The nanobody in this design covers a largely hydrophobic surface on a fungal 3'-5' exonuclease domain-containing protein from leotiomyceta. The patch spans several strands, a proline-containing loop and a stretch near the end of the sequence shown.

Target: MATVQNYSVVDTIPALSSLISSLNHLPTDPPSLFFDIEGIKLGRHGSISLMSLYVAPQSTTYIIDVHILSAEAFQVADTNNNSLKNILENADIPKVFFNIRNDSDALYSLYSISINGIIDIQLLELAT

Starting nanobody: QVQLVESGGGSVQAGGSLRLSCAASGVTFIIFRMGWFRQAPGKQREFVAAINVIFGYTYYADSVKGRFTITRDNAKNTMYLQMDSLKPEDTAVYYCNAEIFRRGRGLNEYWGQGTQVTVSS

Computed backbone of the complex, before any changes:
């Protein structure tokens, strides 16, 4: 049976600020936040930069349109002065990435984000 | 504790089909990734297929693309490998593999015991 999840596109500042506000005080064990930068195929609507965020307690995948939002995707703060950059850099908030090496390099080089608190999922047997 | 149990192996003629299952059981866990590896006698274990359980992306070795399909039943914590158009070179022991986060224990890799698949010409 295929997994059925809610999807939400985040391509405006209000939608992004609302998303960030919903990420406060989420469980850390197991982790609540799952990221993939390379999992969405690009089309004329998706631009060249998308970030998928699955939020486990909400059973929802957010597709954050970094092409449209640019640096504001990471810098826009909610009312508690949280931003996606703050979440990504906060070691106390565990974040799951799949094959993080290229994602970490891109986030740092393009947006000056030093990710912390990473749980990296890799297909270890493929490396041998 | 967490256990991975494979089933569905057996013998078939070339061109036939088999469906492998891998069920995960245990206390309080989240499966992040599941996959299948295989090992023929005297050869190194090789990747067959995997599924990103969170986002649903699937990955296949070139040798099985178009013939094998990996799926998952989230309600049963079970992964399936549908193997169609089987060839003698698919003969191997097939192993289920998973990366599983256990509350209080963190992320670990788990392996099943293996199930034999034999394809006769």
């Amino acid at each position: 049976m295929a997994t059925v999840q809610n999807y939400s596109v985040v391509d405006t500042i209000p939608a992004l600020s609302s998303l960030i506000s919903s990420l406060n005080h989420l469980p850390t064990d197991p982790p609540s936040l799952f990221f993939d930068i390379e999992g969405i195929k690009l089309g004329r609507h998706g631009s060249i930069s998308l970030m998928s965020l699955y939020v486990a307690p909400q059973s929802t995948t957010y597709i954050i349109d970094v092409h449209i939002l640019s640096a504001e995707a990471f810098q826009v703060a909610d009312t508690n002065n949280n931003s996606l950059k703050n979440i990504l850099e906060n070691a106390d908030i565990p974040k799951v990435f799949f094959n993080i090496r290229n994602d970490s390099d891109a986030l740092y080089s393009l947006y000056s984000i030093s990710i912390n608190g990473i749980i990296d999922i890799q297909l270890l047997e493929l490396a041998t | 504790q967490v256990q991975l149990v494979e089933s569905g192996g057996g013998s078939v003629q070339a061109g036939g089909s088999l469906r492998l299952s891998c069920a995960a059981s245990g206390v309080t866990f989240i499966i992040f990734r599941m996959g299948w590896f295989r090992q023929a006698p005297g050869k190194q274990r090789e990747f067959v297929a995997a599924i990103n359980v969170i986002f649903g992306y699937t990955y296949y070795a070139d040798s099985v693309k178009g013939r094998f399909t990996i799926t998952r039943d989230n309600a049963k914590n079970t992964m399936y490998l549908q193997m169609d158009s089987l060839k003698p070179e698919d003969t191997a022991v097939y192993y289920c593999n998973a990366e599983i986060f256990r509350r209080g224990r963190g992320l670990n890799e788990y392996w099943g015991q293996g199930t034999q698949v034999t394809v006769s010409s």

Residues are numbered sequentially along each chain, without an antibody numbering scheme. All structures and binding effects here are computed and would take experiments to confirm. Each variant is built on and compared with the reference, the best design up to that point.

## Variant 1: E109R

E109R, in CDR3, raises predicted affinity. The glutamate has no stable contact, whereas the arginine lies against target L124. The pose shifts, giving binder F32 and F101 more hydrophobic contact, though F101 leaves target P30. Removing a negative charge near target E125 may also help. This becomes the reference.

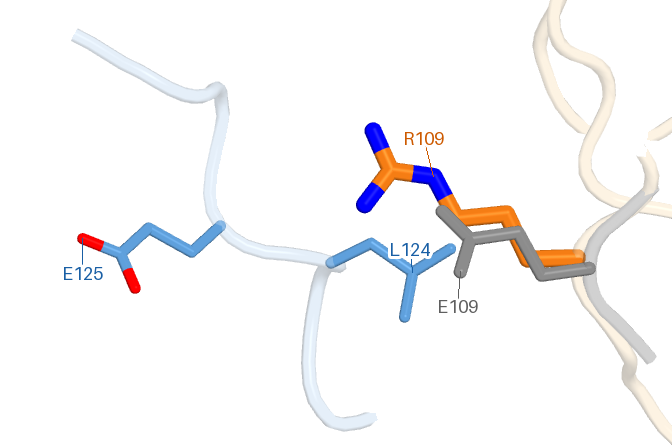
E109R near target L124 and E125, with the old binder laid onto the new pose (old side chain gray, new orange, target blue). The close-ups each come from a single predicted structure, whose polar contacts are dashed; the description keeps to bonds found in a majority of the models.

## Variant 2: F32I/F101Y

With F32I/F101Y, predicted affinity is essentially unchanged. In CDR1, the smaller I32 keeps target F34, F98 and I121 but lets go of V96 and L123. In CDR3, Y101 trades target F34 and V96 for P30. New contacts from binder R33 and R103 may offset the losses. The reference stays.

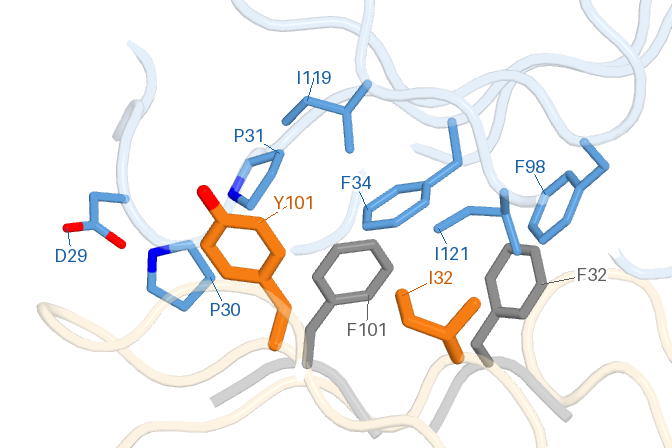
F32I and F101Y with target D29, P30, P31, F34, F98, I119 and I121.

## Variant 3: F29Y/F32I/R103K

Predicted affinity is higher with F29Y/F32I/R103K. Binder F29 only grazes target M1, but in the shifted pose Y29 rests on target P30 and A56 and hydrogen-bonds to the backbone of P31. Binder I32 keeps just target F34 and I121, and position 103 moves from target D29 to P30. The tyrosine's new anchor is a plausible cause, though it is not tested alone. All three edits carry forward.

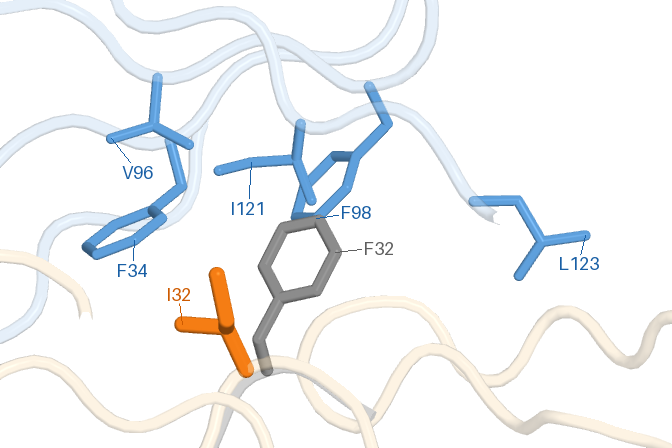
F32I among target F34, V96, F98, I121 and L123.

## Variant 4: I30M/F101Y

I30M/F101Y lowers predicted affinity. Binder position 30 switches from target Y54 to F34, while Y101 again gives up F34 and V96 for P30. As the pose moves, binder Y29 loses both its packing on P30 and its hydrogen bond to P31, which may be the main cost. Neither edit is kept.

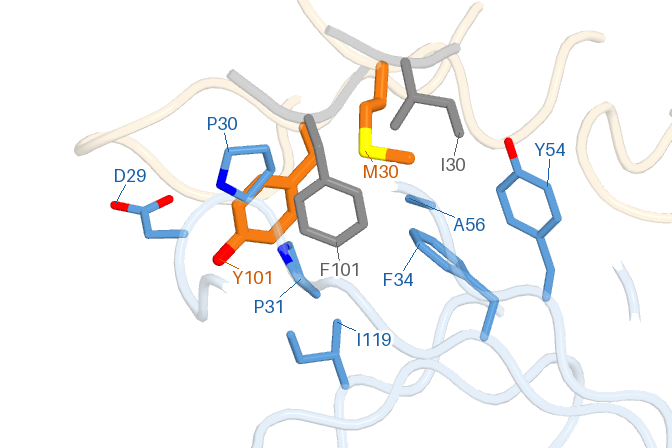
I30M and F101Y beside target D29, P30, P31, F34, Y54, A56 and I119.

## Variant 5: I30L/F101V

For I30L/F101V, predicted affinity comes out higher. Like methionine, binder L30 moves from target Y54 to F34. The compact V101 keeps target P31 and F34 while releasing V96 and I119. The nanobody resettles, with its F55 gaining target L53 and T61 and its E99 reaching I121, although its Y57 loses a hydrogen bond to D36. Less bulk may let the loops seat better. This is the new reference.

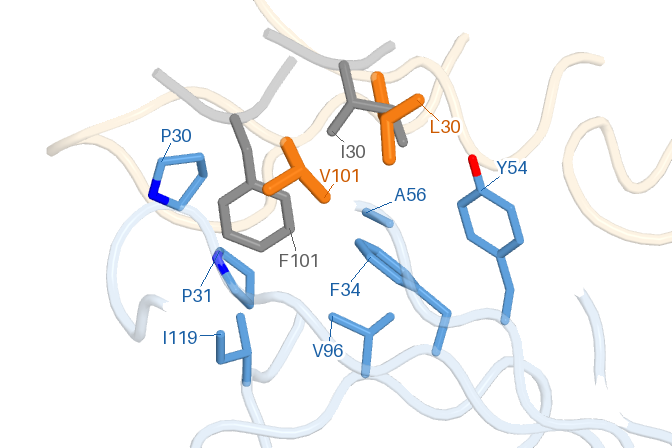
I30L and F101V with target P30, P31, F34, Y54, A56, V96 and I119.

## Variant 6: F55V/K103Y

F55V/K103Y brings much lower predicted affinity, and the complex can no longer be modelled reliably. In the reference, CDR2's F55 nestles among target F34, F35, D36, S52, L53, Y54, T61 and F98, while binder K103 lies against D29 and P30. Valine is probably too small for the phenylalanine's pocket, but losing the lysine could also matter. Both edits are dropped.

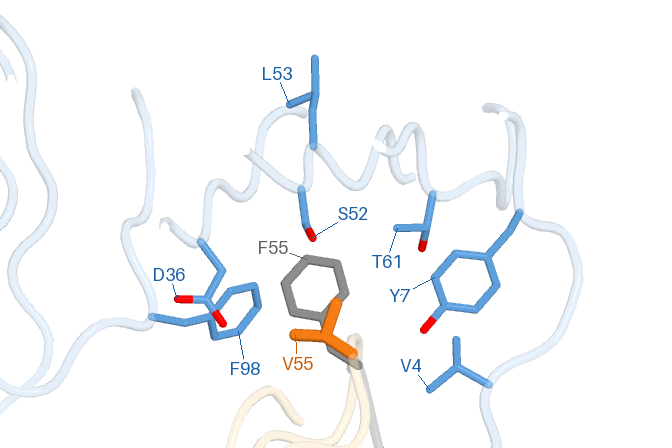
F55V with target V4, Y7, D36, S52, L53, T61 and F98.

## Variant 7: K103P/N108E/R109Y

Predicted affinity falls sharply with K103P/N108E/R109Y. Binder P103 keeps target P30 but loses D29, and E108 gives up the asparagine's contact with L124. Binder Y109 packs against L124 and hydrogen-bonds to the backbone of Q122, where arginine sits only loosely. That apparently cannot offset a shifted pose and a more negative CDR3 facing target acids. The reference stands.

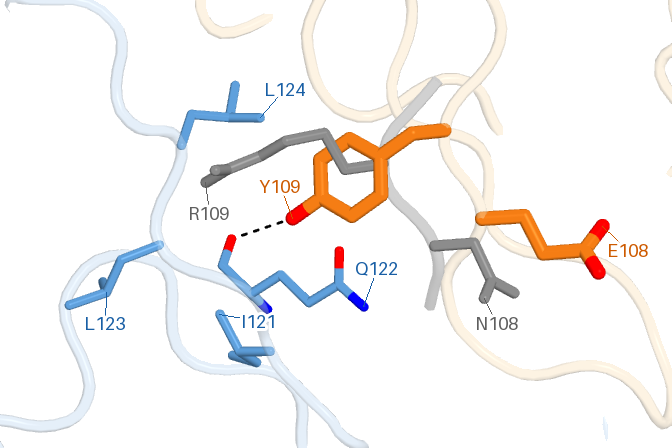
N108E and R109Y along target I121, Q122, L123 and L124.

## Variant 8: Y29T/N108L

Y29T/N108L gives lower predicted affinity. Binder T29 only brushes target P30, without the tyrosine's A56 contact or hydrogen bond to P31. Binder L108, although hydrophobic, fails to keep target L124. The result fits an anchoring role for Y29, but either edit could be responsible, and both are discarded.

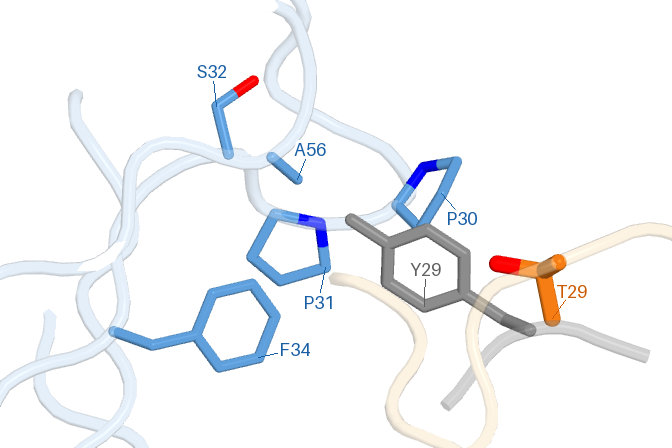
Y29T near target P30, P31, S32, F34 and A56.

## Variant 9: R33P/I54T

With R33P/I54T, predicted affinity is far lower and no dependable binding mode emerges. In the reference, binder R33 hydrogen-bonds to the backbone of target F98, and binder I54 packs against target Y54 and F98. Proline cannot donate a hydrogen bond and may distort CDR1, while threonine brings polarity to an aromatic surface. The reference is retained.

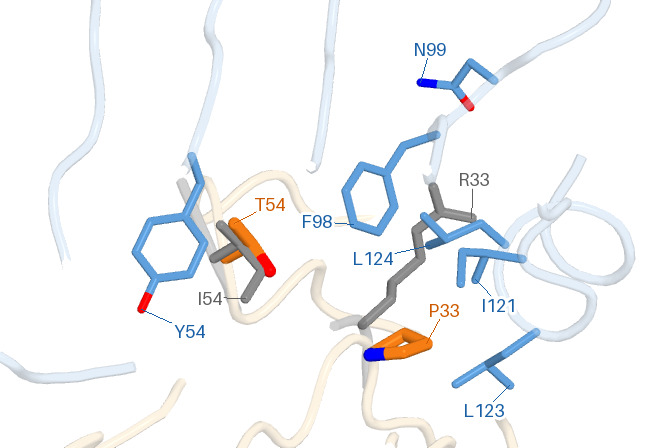
R33P and I54T with target Y54, F98, N99, I121, L123 and L124.

## Variant 10: E99L/N108Q

Predicted affinity goes down with E99L/N108Q. Binder E99 rests on target I121, but leucine only skims I121 and E125, despite being more hydrophobic. Binder Q108 loses target L124, which binder L107 picks up as the pose shifts. The original pair seems to fit this edge better, and it stays.

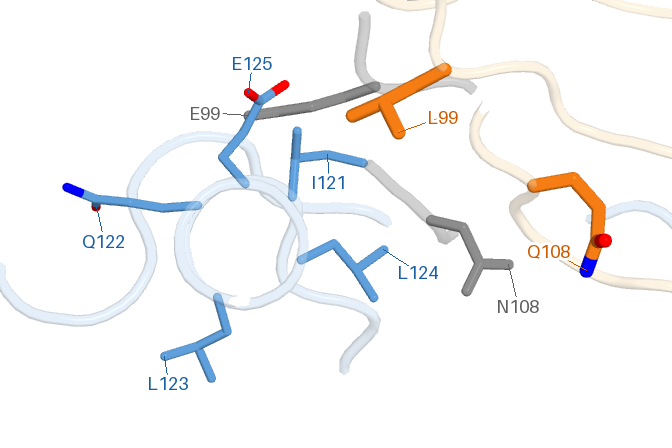
E99L and N108Q beside the target stretch from I121 to E125.

## Variant 11: E99W/N108H/R109H

E99W/N108H/R109H leaves predicted affinity much lower. Binder W99 spreads over target I121, L124 and E125, hydrogen-bonding to the last. Binder H108 loses L124, and H109 reaches target T128. Across the interface, binder Y29 loses its hydrogen bond, V101 leaves target P31 and K103 leaves D29. Gains on one edge appear to pull the nanobody off the other, so the edits are set aside.

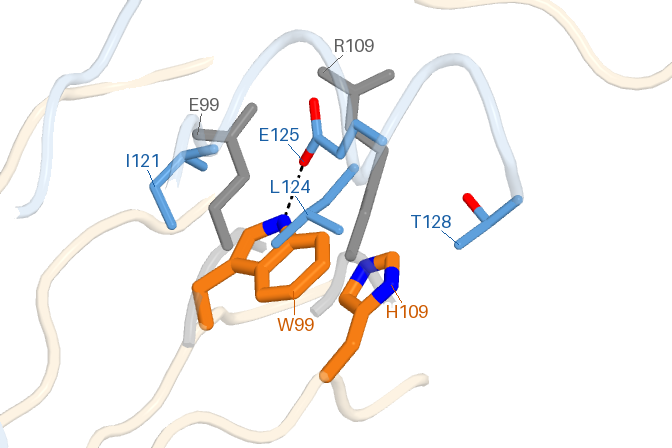
E99W and R109H with target I121, L124, E125 and T128.

## Variant 12: K103R/R109E

K103R/R109E, which restores two starting residues, lowers predicted affinity. Binder R103 touches target D29 and P30 just as lysine does, and position 109 stays loosely engaged. The contacts explain little, but variant 1 suggests that glutamate is unfavorable here, perhaps because of its charge. The reference holds.

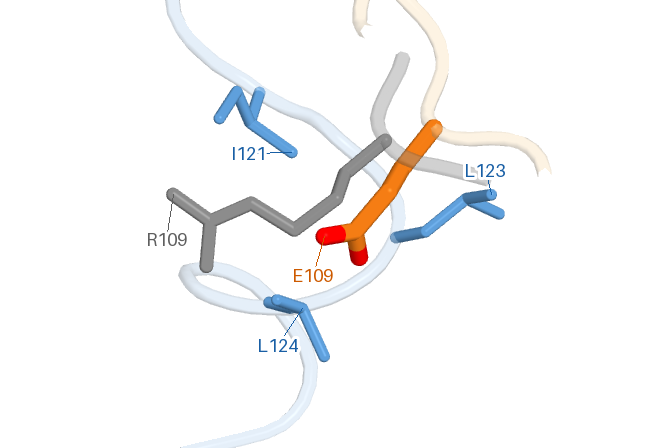
R109E near target I121, L123 and L124.

## Variant 13: F55E

F55E cuts predicted affinity steeply, leaving no trustworthy pose. It replaces the binder's well-enclosed aromatic ring with a carboxylate, in a largely hydrophobic pocket that also holds the acidic target D36. Lost packing and charge repulsion are both likely costs. This lone edit isolates the importance of F55, which stays.

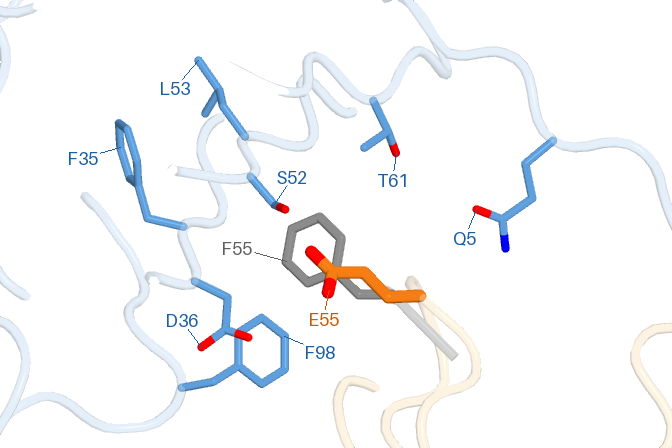
F55E laid onto the earlier design's pose, with target Q5, F35, D36, S52, L53, T61 and F98.

## Variant 14: Y57R/R109Q

Y57R/R109Q makes no real difference to predicted affinity. In CDR2, Y57 only grazes target D36, E38 and S52, whereas R57 forms salt bridges with both acids. Binder Q109 settles against target I121. The cost of shedding water may cancel the salt bridges, or the two edits may offset each other. The reference is unchanged.

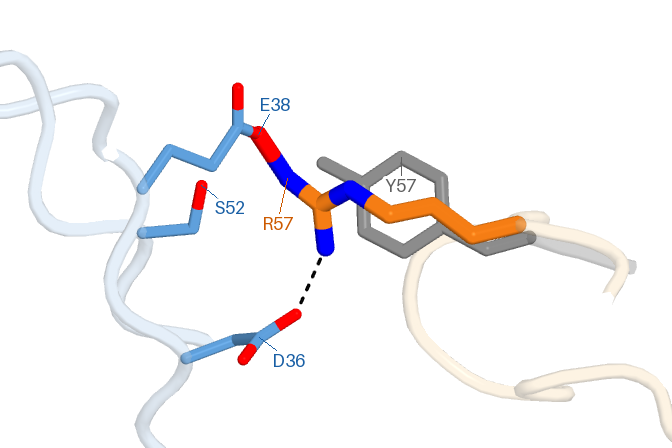
Y57R facing target D36, E38 and S52.

## Variant 15: Y57S/Y59R

Predicted affinity rises with Y57S/Y59R. Binder S57 gives up the tyrosine's light touch on target D36, E38 and S52, and position 59 has no lasting contact before or after. Contacts do not account for the gain, though longer-range attraction to the acidic target is possible. Both edits are kept.

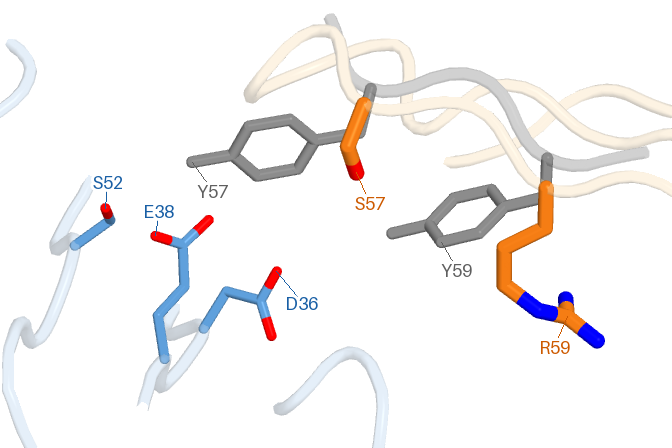
Y57S and Y59R with target D36, E38 and S52.

## What this target wants

The best design is variant 15, which carries F29Y/I30L/F32I/Y57S/Y59R/F101V/R103K/E109R. It has a confidently modelled interface and much higher predicted affinity than the start.

Final nanobody: QVQLVESGGGSVQAGGSLRLSCAASGVTYLIIRMGWFRQAPGKQREFVAAINVIFGSTRYADSVKGRFTITRDNAKNTMYLQMDSLKPEDTAVYYCNAEIVRKGRGLNRYWGQGTQVTVSS

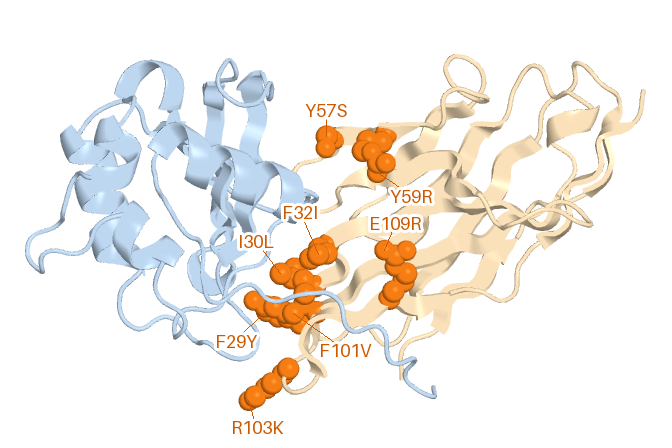
The final complex, with the target pale blue, the binder pale orange and side chains that differ from the start as orange spheres.

Most clearly, the predictions favor phenylalanine at binder position 55, filling the pocket on the target's strands. Around it, they favor hydrophobic I54 against target Y54 and F98, R33 bonded to the F98 backbone, and aliphatic L30 and I32 on target F34. The target's proline loop suits binder Y29, with its ring and hydrogen bond, a compact V101, and a basic residue at 103, though that evidence comes from combined edits.

Along target I121 to L124, the predictions favor keeping binder E99 and N108, with arginine over glutamate at 109. Binder positions 57 and 59 need no direct contact and do well as serine and arginine. The changes to avoid are an acidic or probably a small residue at 55, proline or acidic additions in the contacting loops, and bulk that gains contacts at one edge while loosening the hold on the proline loop.